# A nanobody against the strands and helices of KaiB

Let's begin with an arginine. It sat on a strand of our target, the circadian clock protein KaiB from Betaproteobacteria, putting a positive charge beside a largely hydrophobic surface. The structures and effects I'll describe all came from a structural model, so take them as plausible predictions that no experiment has checked.

Here is the target: MGEHGKFKYRFLLYVTGRTPRSLRACANLRHICEQYLGGEGIAYELSLIDILEHPELAETAHILATPAMIRTAPPPVCRIIGDLSDAAKVLAALGILDSDLPSGPSHKENMP

And here is the starting nanobody: EVQLVESGGGLVQAGGSLRLSCVASGITIAGSILAWYRQPPGNERDWVATIDPFGTVYADSVKGRFTVSRDNAKNTLYLQMNSLEPEDTATYYCWDFWYDIWGQGTLVTVSS

Predicted starting complex, target first:
């Protein structure tokens, strides 16, 4: 059965190899998720995809600048490119603003 | 050129099943981020499911009844729809995130 978790956010981080830029992107995204989501009890799932370790993604590598972070849930799917060093920009671009962070109940559905 | 073509729609009685296909050309779907959407007559397009390299996320309205799969050899995404209800009546579209392209859609009509 195709069962899925009860997460509010799902992120994929695409990188090409273990470069300093890739490692920074990974560390930055983990920090953002821990600080602004996990610390507030907001469920999330984060997966790292190194294109060099996934031959099936070779064609994707032709069209994708890496590092790239893709939010695949909630809809709509959105993308940000770079090493994710500016947390405020990442949060804004991904719709994870102070207005989306719980100061009260952590429960929300934002899509119209 | 990149193209998605849906097929398999038709008229089916409530409780029935259909399998929709989305054949991709010009891109390889292995490892891609793909989604099914549907547009009920006279309504907005609704998200149905998203598949990425790590799994599938479903809208609450279809969980347990619909299953997404992909056949990399045929470069085809499937939507298996079971226990169909009249409210599942819609034009179904597949969408590729990387190229931001949609298919032309396939109409599913569920009669009581």
């Amino acid at each position: 059965m195709g069962e899925h978790g009860k997460f509010k956010y799902r992120f994929l981080l695409y990188v090409t190899g273990r470069t300093p830029r890739s490692l920074r992107a990974c560390a930055n995204l983990r920090h953002i998720c821990e600080q602004y989501l996990g610390g507030e009890g907001i469920a999330y799932e984060l997966s790292l995809i190194d294109i060099l370790e996934h031959p099936e993604l070779a064609e994707t590598a032709h069209i994708l600048a890496t590092p790239a972070m893709i939010r695949t849930a909630p809809p709509p799917v959105c993308r940000i490119i770079g090493d994710l060093s500016d947390a405020a920009k990442v949060l804004a671009a991904l719709g994870i603003l102070d207005s989306d962070l719980p100061s009260g109940p952590s429960h929300k559905e934002n899509m119209p | 050129e990149v193209q998605l073509v849906e097929s398999g729609g038709g008229l089916v009685q409530a409780g029935g099943s259909l399998r929709l296909s989305c054949v991709a050309s010009g891109i390889t779907i292995a490892g891609s981020i793909l989604a099914w959407y549907r547009q009920p007559p006279g309504n907005e397009r609704d998200w149905v499911a998203t598949i990425d390299p790590f799994g599938t996320v479903y809208a609450d309205s279809v969980k347990g009844r619909f299953t997404v799969s992909r056949d990399n050899a045929k470069n085809t995404l499937y939507l298996q729809m079971n226990s169909l209800e009249p409210e599942d009546t819609a034009t179904y579209y597949c969408w590729d995130f990387w190229y931001d392209i949609w298919g032309q859609g396939t109409l599913v009509t569920v009669s009581s």

I'll number each chain sequentially, without an antibody numbering scheme. That arginine was the target's Arg10, and it formed a salt bridge with Asp52 in the binder's CDR2 loop. CDR1 met a target helix at Glu59, while the aromatic residues of CDR3 lay against the target's Ile63, Leu64, Ile70 and Val77. Each mutant was made from the running best and compared with it.

## CDR1 and CDR2, from helix to strands

The first mutant swapped Gly31 to Tyr in CDR1, where the glycine had only grazed the target's Tyr14, Glu56 and Leu57. With this swap, the binder was predicted to grip the target far worse. The model found no reliable placement for it, perhaps because there was no room for a ring so close to the helix.

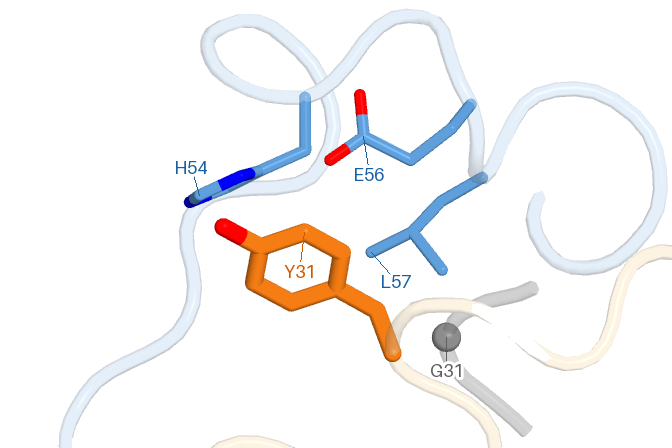
Gly31 to Tyr, with the old residue in gray, the new side chain in orange, and the target's His54, Glu56 and Leu57 in blue. Only one of the repeated predictions is pictured each time, with dashes for its possible hydrogen bonds; some don't hold up in repeat predictions, and the text doesn't count them.

Next came Pro53 to Arg and Phe54 to Trp, in CDR2. The proline had brushed the target's Tyr14, and the phenylalanine had rested on its Ile49. The modelled interaction lost a great deal of strength against the running best. No clear binding arrangement emerged, and either larger side chain could have crowded the strands.

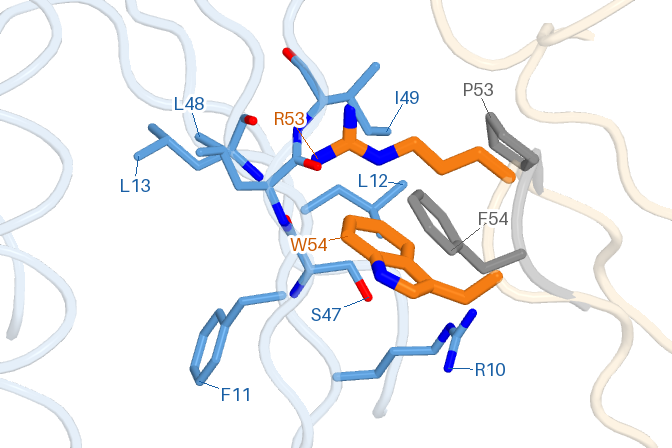
Pro53 to Arg and Phe54 to Trp, overlaid on the earlier pose, near target Arg10, Leu12, Ser47 and Ile49.

Back in CDR1, Thr28 to Arg replaced a residue that hydrogen-bonded to the target's Glu59. This mutant was expected to bind about as well, and it was not kept. The arginine retained the backbone hydrogen bond but traded the other for packing against Glu59. Although the charges were opposite, no salt bridge appeared.

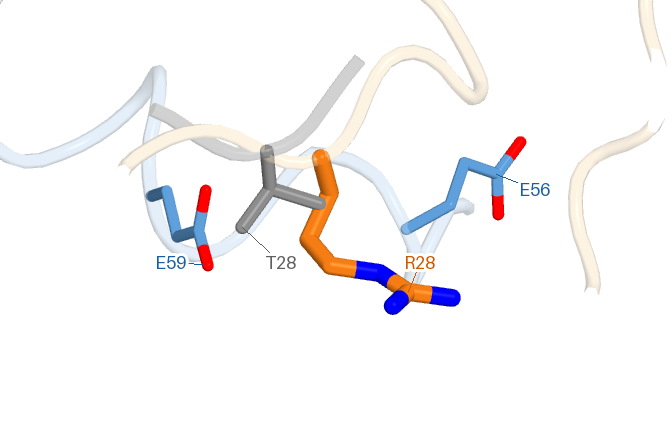
Thr28 to Arg beside the target's Glu56 and Glu59.

## The CDR3 aromatics and the CDR2 edge

Another mutant paired Val57 to Ser in CDR2 with Trp98 to Phe in CDR3. The valine had touched the target's Phe7, while the tryptophan had nestled among its Tyr14, Thr60, Ile63, Leu64, Ile70 and Arg79. The predicted binding was greatly improved, and this became the running best.

Phe98 kept those neighbours except Arg79, and Ser57 skimmed the target's Arg10, Thr72 and Ala73. The binder's Asp52 gained packing and a hydrogen bond with target Thr72, while its Phe97 lost target Cys78. The smaller ring may have fitted better, or serine may have let CDR2 settle closer. We can't credit either swap alone.

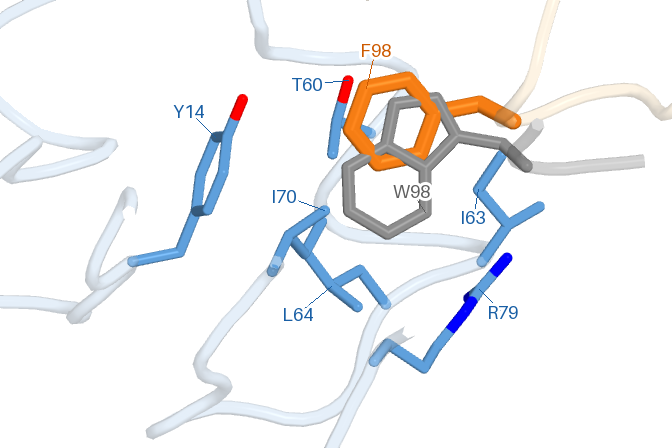
Trp98 to Phe among the target's Tyr14, Thr60, Ile63, Leu64, Ile70 and Arg79.

The binder was then altered by Phe97 to Tyr, at a ring lying across the target's Ile70, Val77 and Arg79. Its computed grip stayed about as it was, so phenylalanine remained. Tyrosine kept the packing and added a hydrogen bond to Arg79, and the binder's Phe54 picked up target His54. The new bond may only have repaid the cost of taking polar groups out of water.

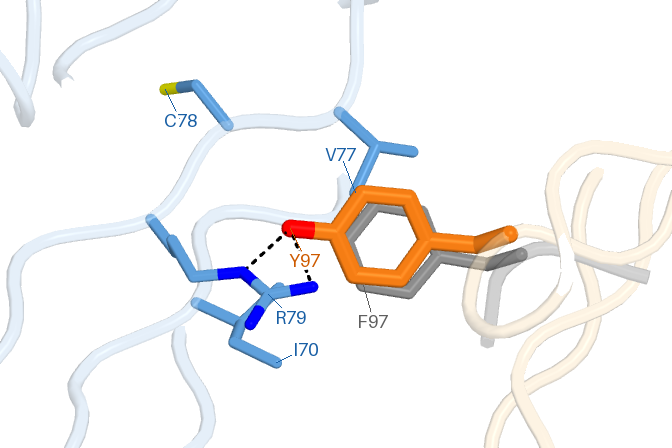
Phe97 to Tyr with the target's Ile70, Val77, Cys78 and Arg79.

In CDR2, Phe54 to Val replaced a ring that by now leaned on the target's Ser47 and Ile49. With this swap, the modelled complex seemed more tightly bound, and valine was carried forward. It packed against target Arg10 and Leu12, and the binder's Thr56 gained a backbone hydrogen bond to Arg10. A compact side chain probably let the loop sit closer to that strand.

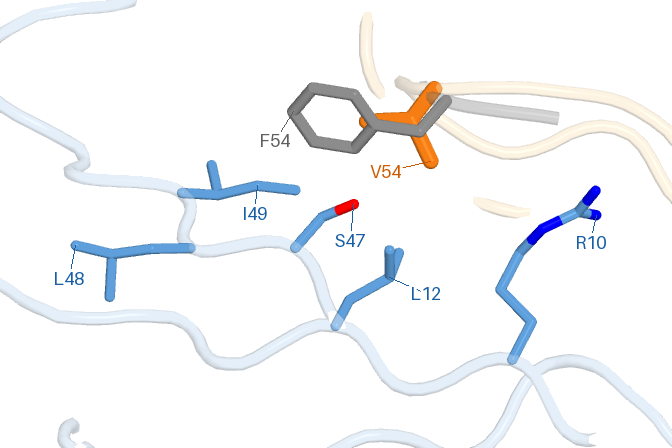
Phe54 to Val near the target's Arg10, Leu12, Ser47 and Ile49.

The same loop then received Asp52 to Ser and Pro53 to Ala. The aspartate had held the salt bridge to target Arg10, hydrogen-bonded to Thr72 and touched Leu12, while the proline had lain against target Leu12 and Ile49. With these swaps, the binder was predicted to grip far worse. It had no dependable pose. Losing the charge pair was a plausible cause, but so was losing proline's rigidity.

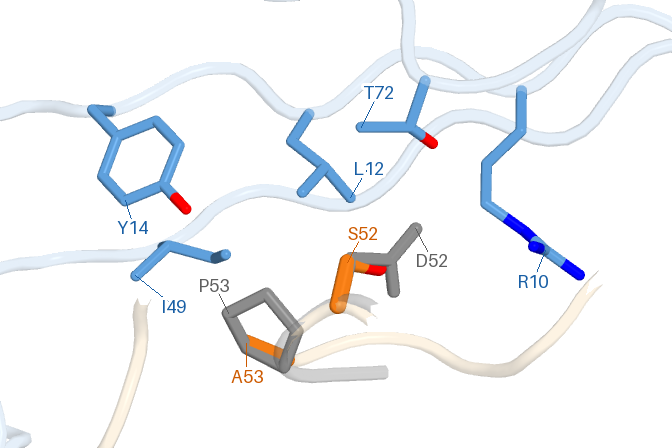
Asp52 to Ser and Pro53 to Ala, overlaid on the earlier pose, with target Arg10, Leu12, Ile49 and Thr72.

Phe97 to Tyr came up again, now alongside Val54, with the old ring still on the target's Ile70, Val77 and Arg79. The computed interaction kept roughly the strength of the running best, which stayed in place. The hydrogen bond to Arg79 returned, again with little apparent net value, and the binder's Ile33 lost touch with target Val77.

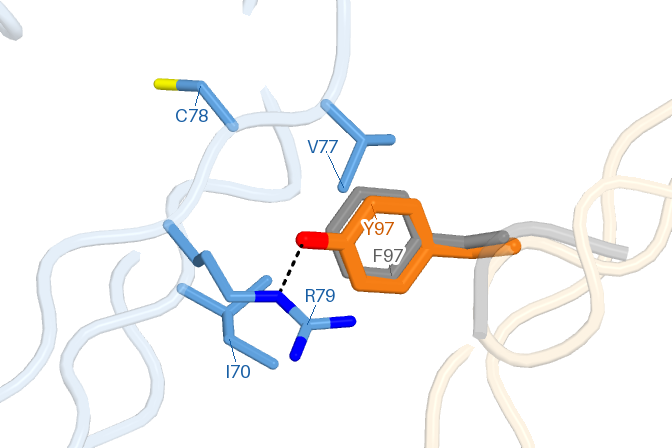
Phe97 to Tyr beside target Ile70, Val77 and Arg79.

Further along CDR3 came Phe98 to Tyr and Tyr99 to Trp. Phe98 had contacted the target's Tyr14, Thr60, Leu64 and Ile70, and Tyr99 its Ile63. This mutant was predicted to bind far worse. Tyr98 hydrogen-bonded to Tyr14 and still touched Thr60, but left Leu64 and Ile70, while Trp99 scarcely reached Ile63. The binder's Ile33 and Pro53 also lost target Val77 and Leu12, respectively. The hydroxyl may have drawn the ring from its hydrophobic seat, though the bulkier Trp99 could have contributed.

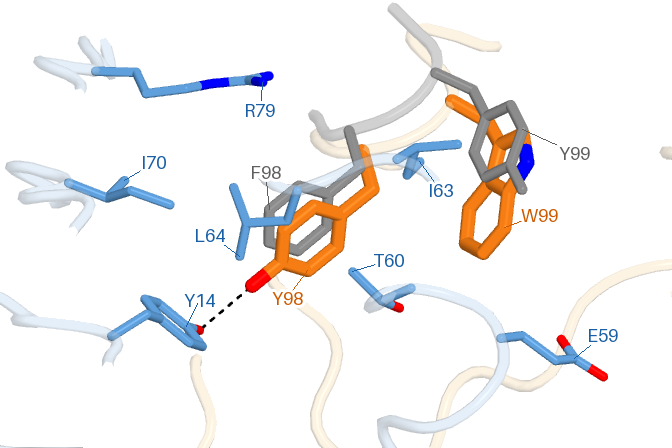
Phe98 to Tyr and Tyr99 to Trp among target Tyr14, Thr60, Ile63, Leu64 and Ile70.

## Around the target's Arg10, Val77 and Arg79

Pro53 to Glu and Val54 to Thr changed CDR2 where the proline had met the target's Leu12 and Ile49, and the valine its Arg10 and Leu12. Here the prediction was for greatly weakened binding. The model could not place the binder with confidence. Despite the nearby arginine, polar side chains were probably a poor match for the leucine and isoleucine, and the loop may also have lost its shape.

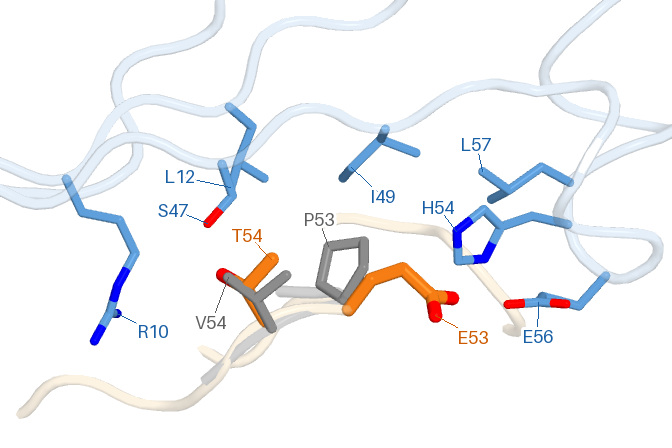
Pro53 to Glu and Val54 to Thr, overlaid on the earlier pose, near target Arg10, Leu12, Ser47 and Ile49.

The binder was next altered by Thr28 to Arg, Phe97 to Arg and Phe98 to Trp. On the target, the threonine had bonded to Glu59, Phe97 had covered Ile70, Val77 and Arg79, and Phe98 had met Tyr14, Thr60, Leu64 and Ile70. The predicted grip was sharply loosened, with no settled pose. I'd suspect Arg97, which put a positive charge by target Arg79, but that swap was never tested alone.

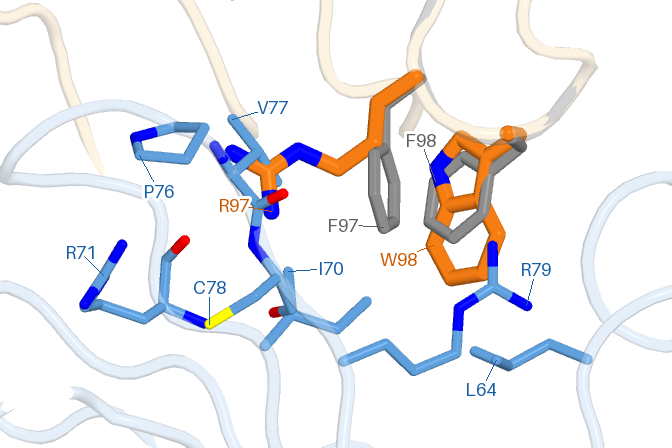
Phe97 to Arg and Phe98 to Trp, overlaid on the earlier pose, with target Leu64, Ile70, Val77 and Arg79.

Ala30 to Ser in CDR1 then accompanied Phe97 to Tyr. The alanine had touched the target's Glu56, and the ring its Ile70, Val77 and Arg79. With both swaps, the modelled complex seemed about as tightly bound, and neither was kept. Serine sat against Glu56 as alanine had, perhaps because they are similar in size. Tyrosine again bonded to Arg79, and the binder's Ile33 again lost Val77.

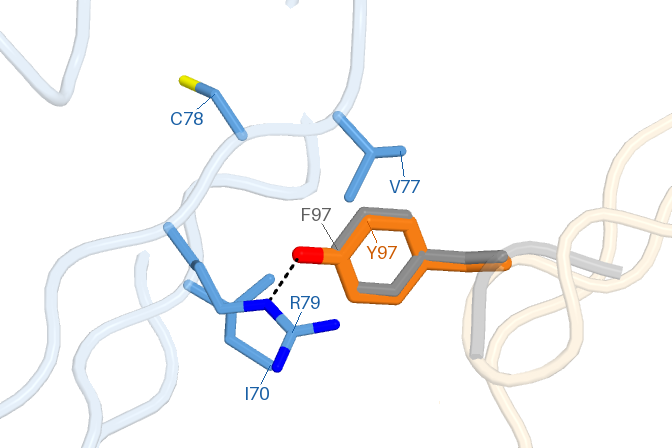
Phe97 to Tyr facing target Ile70, Val77, Cys78 and Arg79.

Ser57 to Gly removed a CDR2 side chain in light contact with the target's Arg10, Thr72 and Ala73. With this swap, the binder was expected to grip the target worse. Glycine only brushed Arg10, and the binder's Ile33 slipped off target Val77. Such small contact changes didn't clearly explain the result, though a more flexible backbone might.

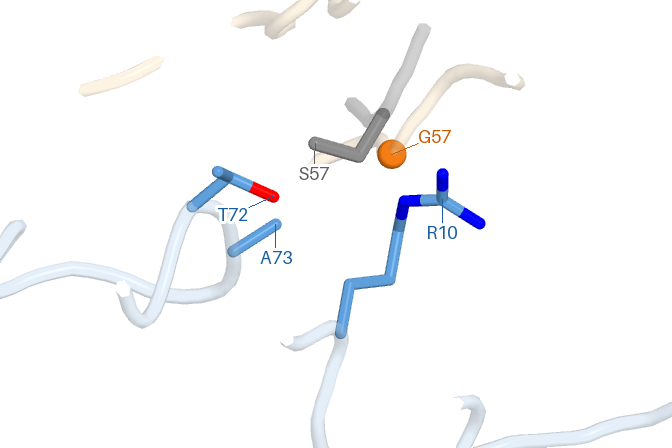
Ser57 to Gly near the target's Arg10, Thr72 and Ala73.

In CDR3, Trp95 to Tyr exchanged a ring that rested on the target's Val77. The computed interaction lost strength against the running best. Tyrosine made no lasting contact with the target, and the binder's Ile33 lost Val77 too. The smaller ring probably could not cover the valine as tryptophan had.

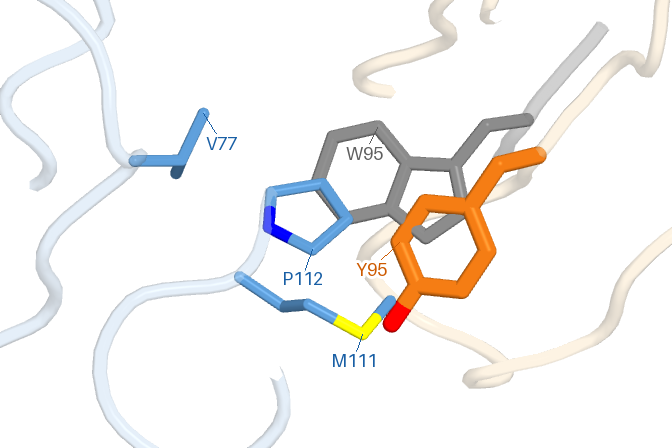
Trp95 to Tyr with the target's Val77, Met111 and Pro112.

## Across the three binding loops

One mutant combined Gly31 to Gln, Pro53 to Arg and Phe97 to Leu. On the target, the glycine had grazed Tyr14, Glu56 and Leu57, the proline had met Leu12 and Ile49, and the ring had spanned Ile70, Val77 and Arg79. This mutant was predicted to bind far worse. No trustworthy pose remained. Crowding at binder position 31 or 53 would fit the earlier results, though the lost ring may also have mattered.

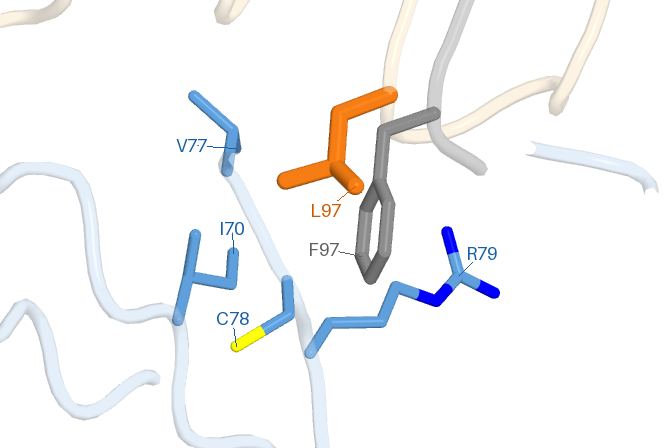
Phe97 to Leu beside target Ile70, Val77 and Arg79.

Another combined Ser32 to Gly, Phe97 to Tyr and Tyr99 to Lys. The serine, in CDR1, had no regular partner, Phe97 lay on the target's Ile70, Val77 and Arg79, and Tyr99 touched its Ile63. The prediction was for improved binding, and all three swaps entered the running best.

Tyr97 added its hydrogen bond to Arg79, while neither Gly32 nor Lys99 held a steady contact. The binder's Phe98 gained target Ile63, and its Thr28 lost the backbone bond to target Glu59. Tyr97 alone had made little difference, which suggested a role for one or both of the other swaps, but the contacts did not settle the cause.

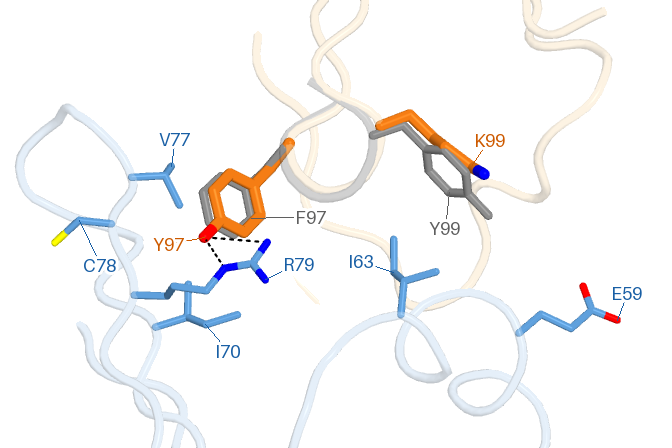
Phe97 to Tyr and Tyr99 to Lys with target Glu59, Ile63, Ile70, Val77 and Arg79.

The binder was then altered by Gly31 to Leu, Gly55 to Pro and Tyr97 to Phe. Gly31 had skimmed the target's Tyr14 and Leu57, Gly55 in CDR2 had brushed its Arg10, and Tyr97 had lain on its usual patch, bonded to Arg79. The expected grip was greatly loosened, and the binder's position became uncertain. Phenylalanine had served about as well as tyrosine before, so bulk or stiffness in place of the glycines was the likelier cause.

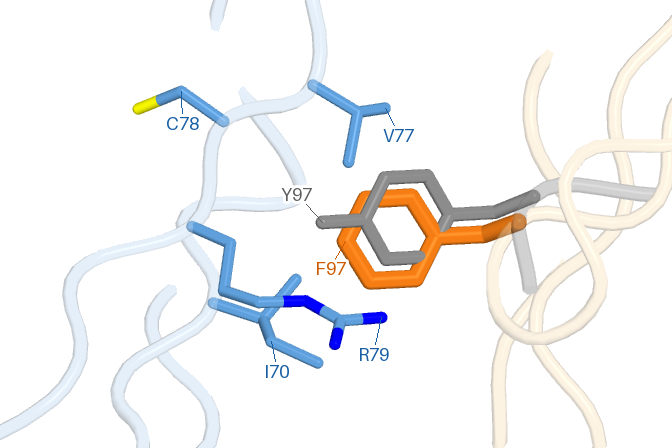
Tyr97 to Phe next to target Ile70, Val77, Cys78 and Arg79.

## The interface as a whole

The best design carried Ser32 to Gly, Phe54 to Val, Val57 to Ser, Phe97 to Tyr, Trp98 to Phe and Tyr99 to Lys. It was predicted to bind far better than the start, with a confidently modelled interface.

Here is its sequence: EVQLVESGGGLVQAGGSLRLSCVASGITIAGGILAWYRQPPGNERDWVATIDPVGTSYADSVKGRFTVSRDNAKNTLYLQMNSLEPEDTATYYCWDYFKDIWGQGTLVTVSS

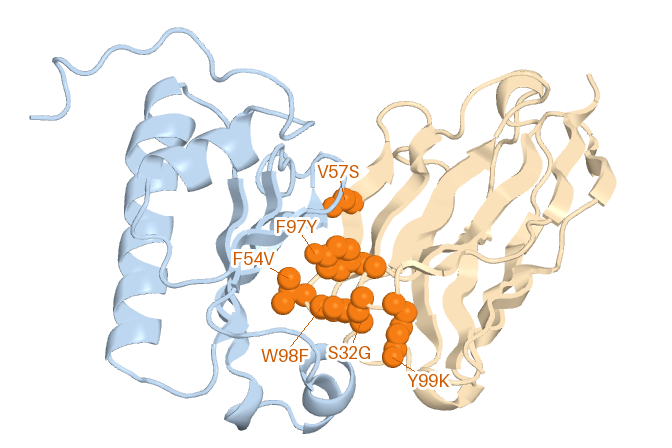
The whole final complex, with the target in pale blue, the binder in pale orange, and side chains that differ from the start as orange spheres.

So what did this target want? In CDR2, the predictions favored keeping the acidic Asp52 against target Arg10 and Thr72, and Pro53 against target Leu12 and Ile49, although neither was swapped alone. They preferred compact valine to phenylalanine at binder position 54 and serine to glycine at 57, with Thr56 making a backbone hydrogen bond to target Arg10.

In CDR3, they favored Trp95 on target Val77, either phenylalanine or tyrosine at 97 over target Ile70, Val77 and Arg79, and designs with phenylalanine at 98 among target Thr60, Ile63, Leu64 and Ile70. The binder's Ile33 added to that hydrophobic surface, and its framework Trp47 rested on target Pro75.

The predictions argued against bulk at binder position 31. Less certainly, because these swaps came with others, they also argued against replacing Pro53 or introducing proline at 55, arginine at 97 or a hydroxyl at 98. Overall, they favored compact loops and well-fitted hydrophobic side chains beside the salt bridge to the target's Arg10.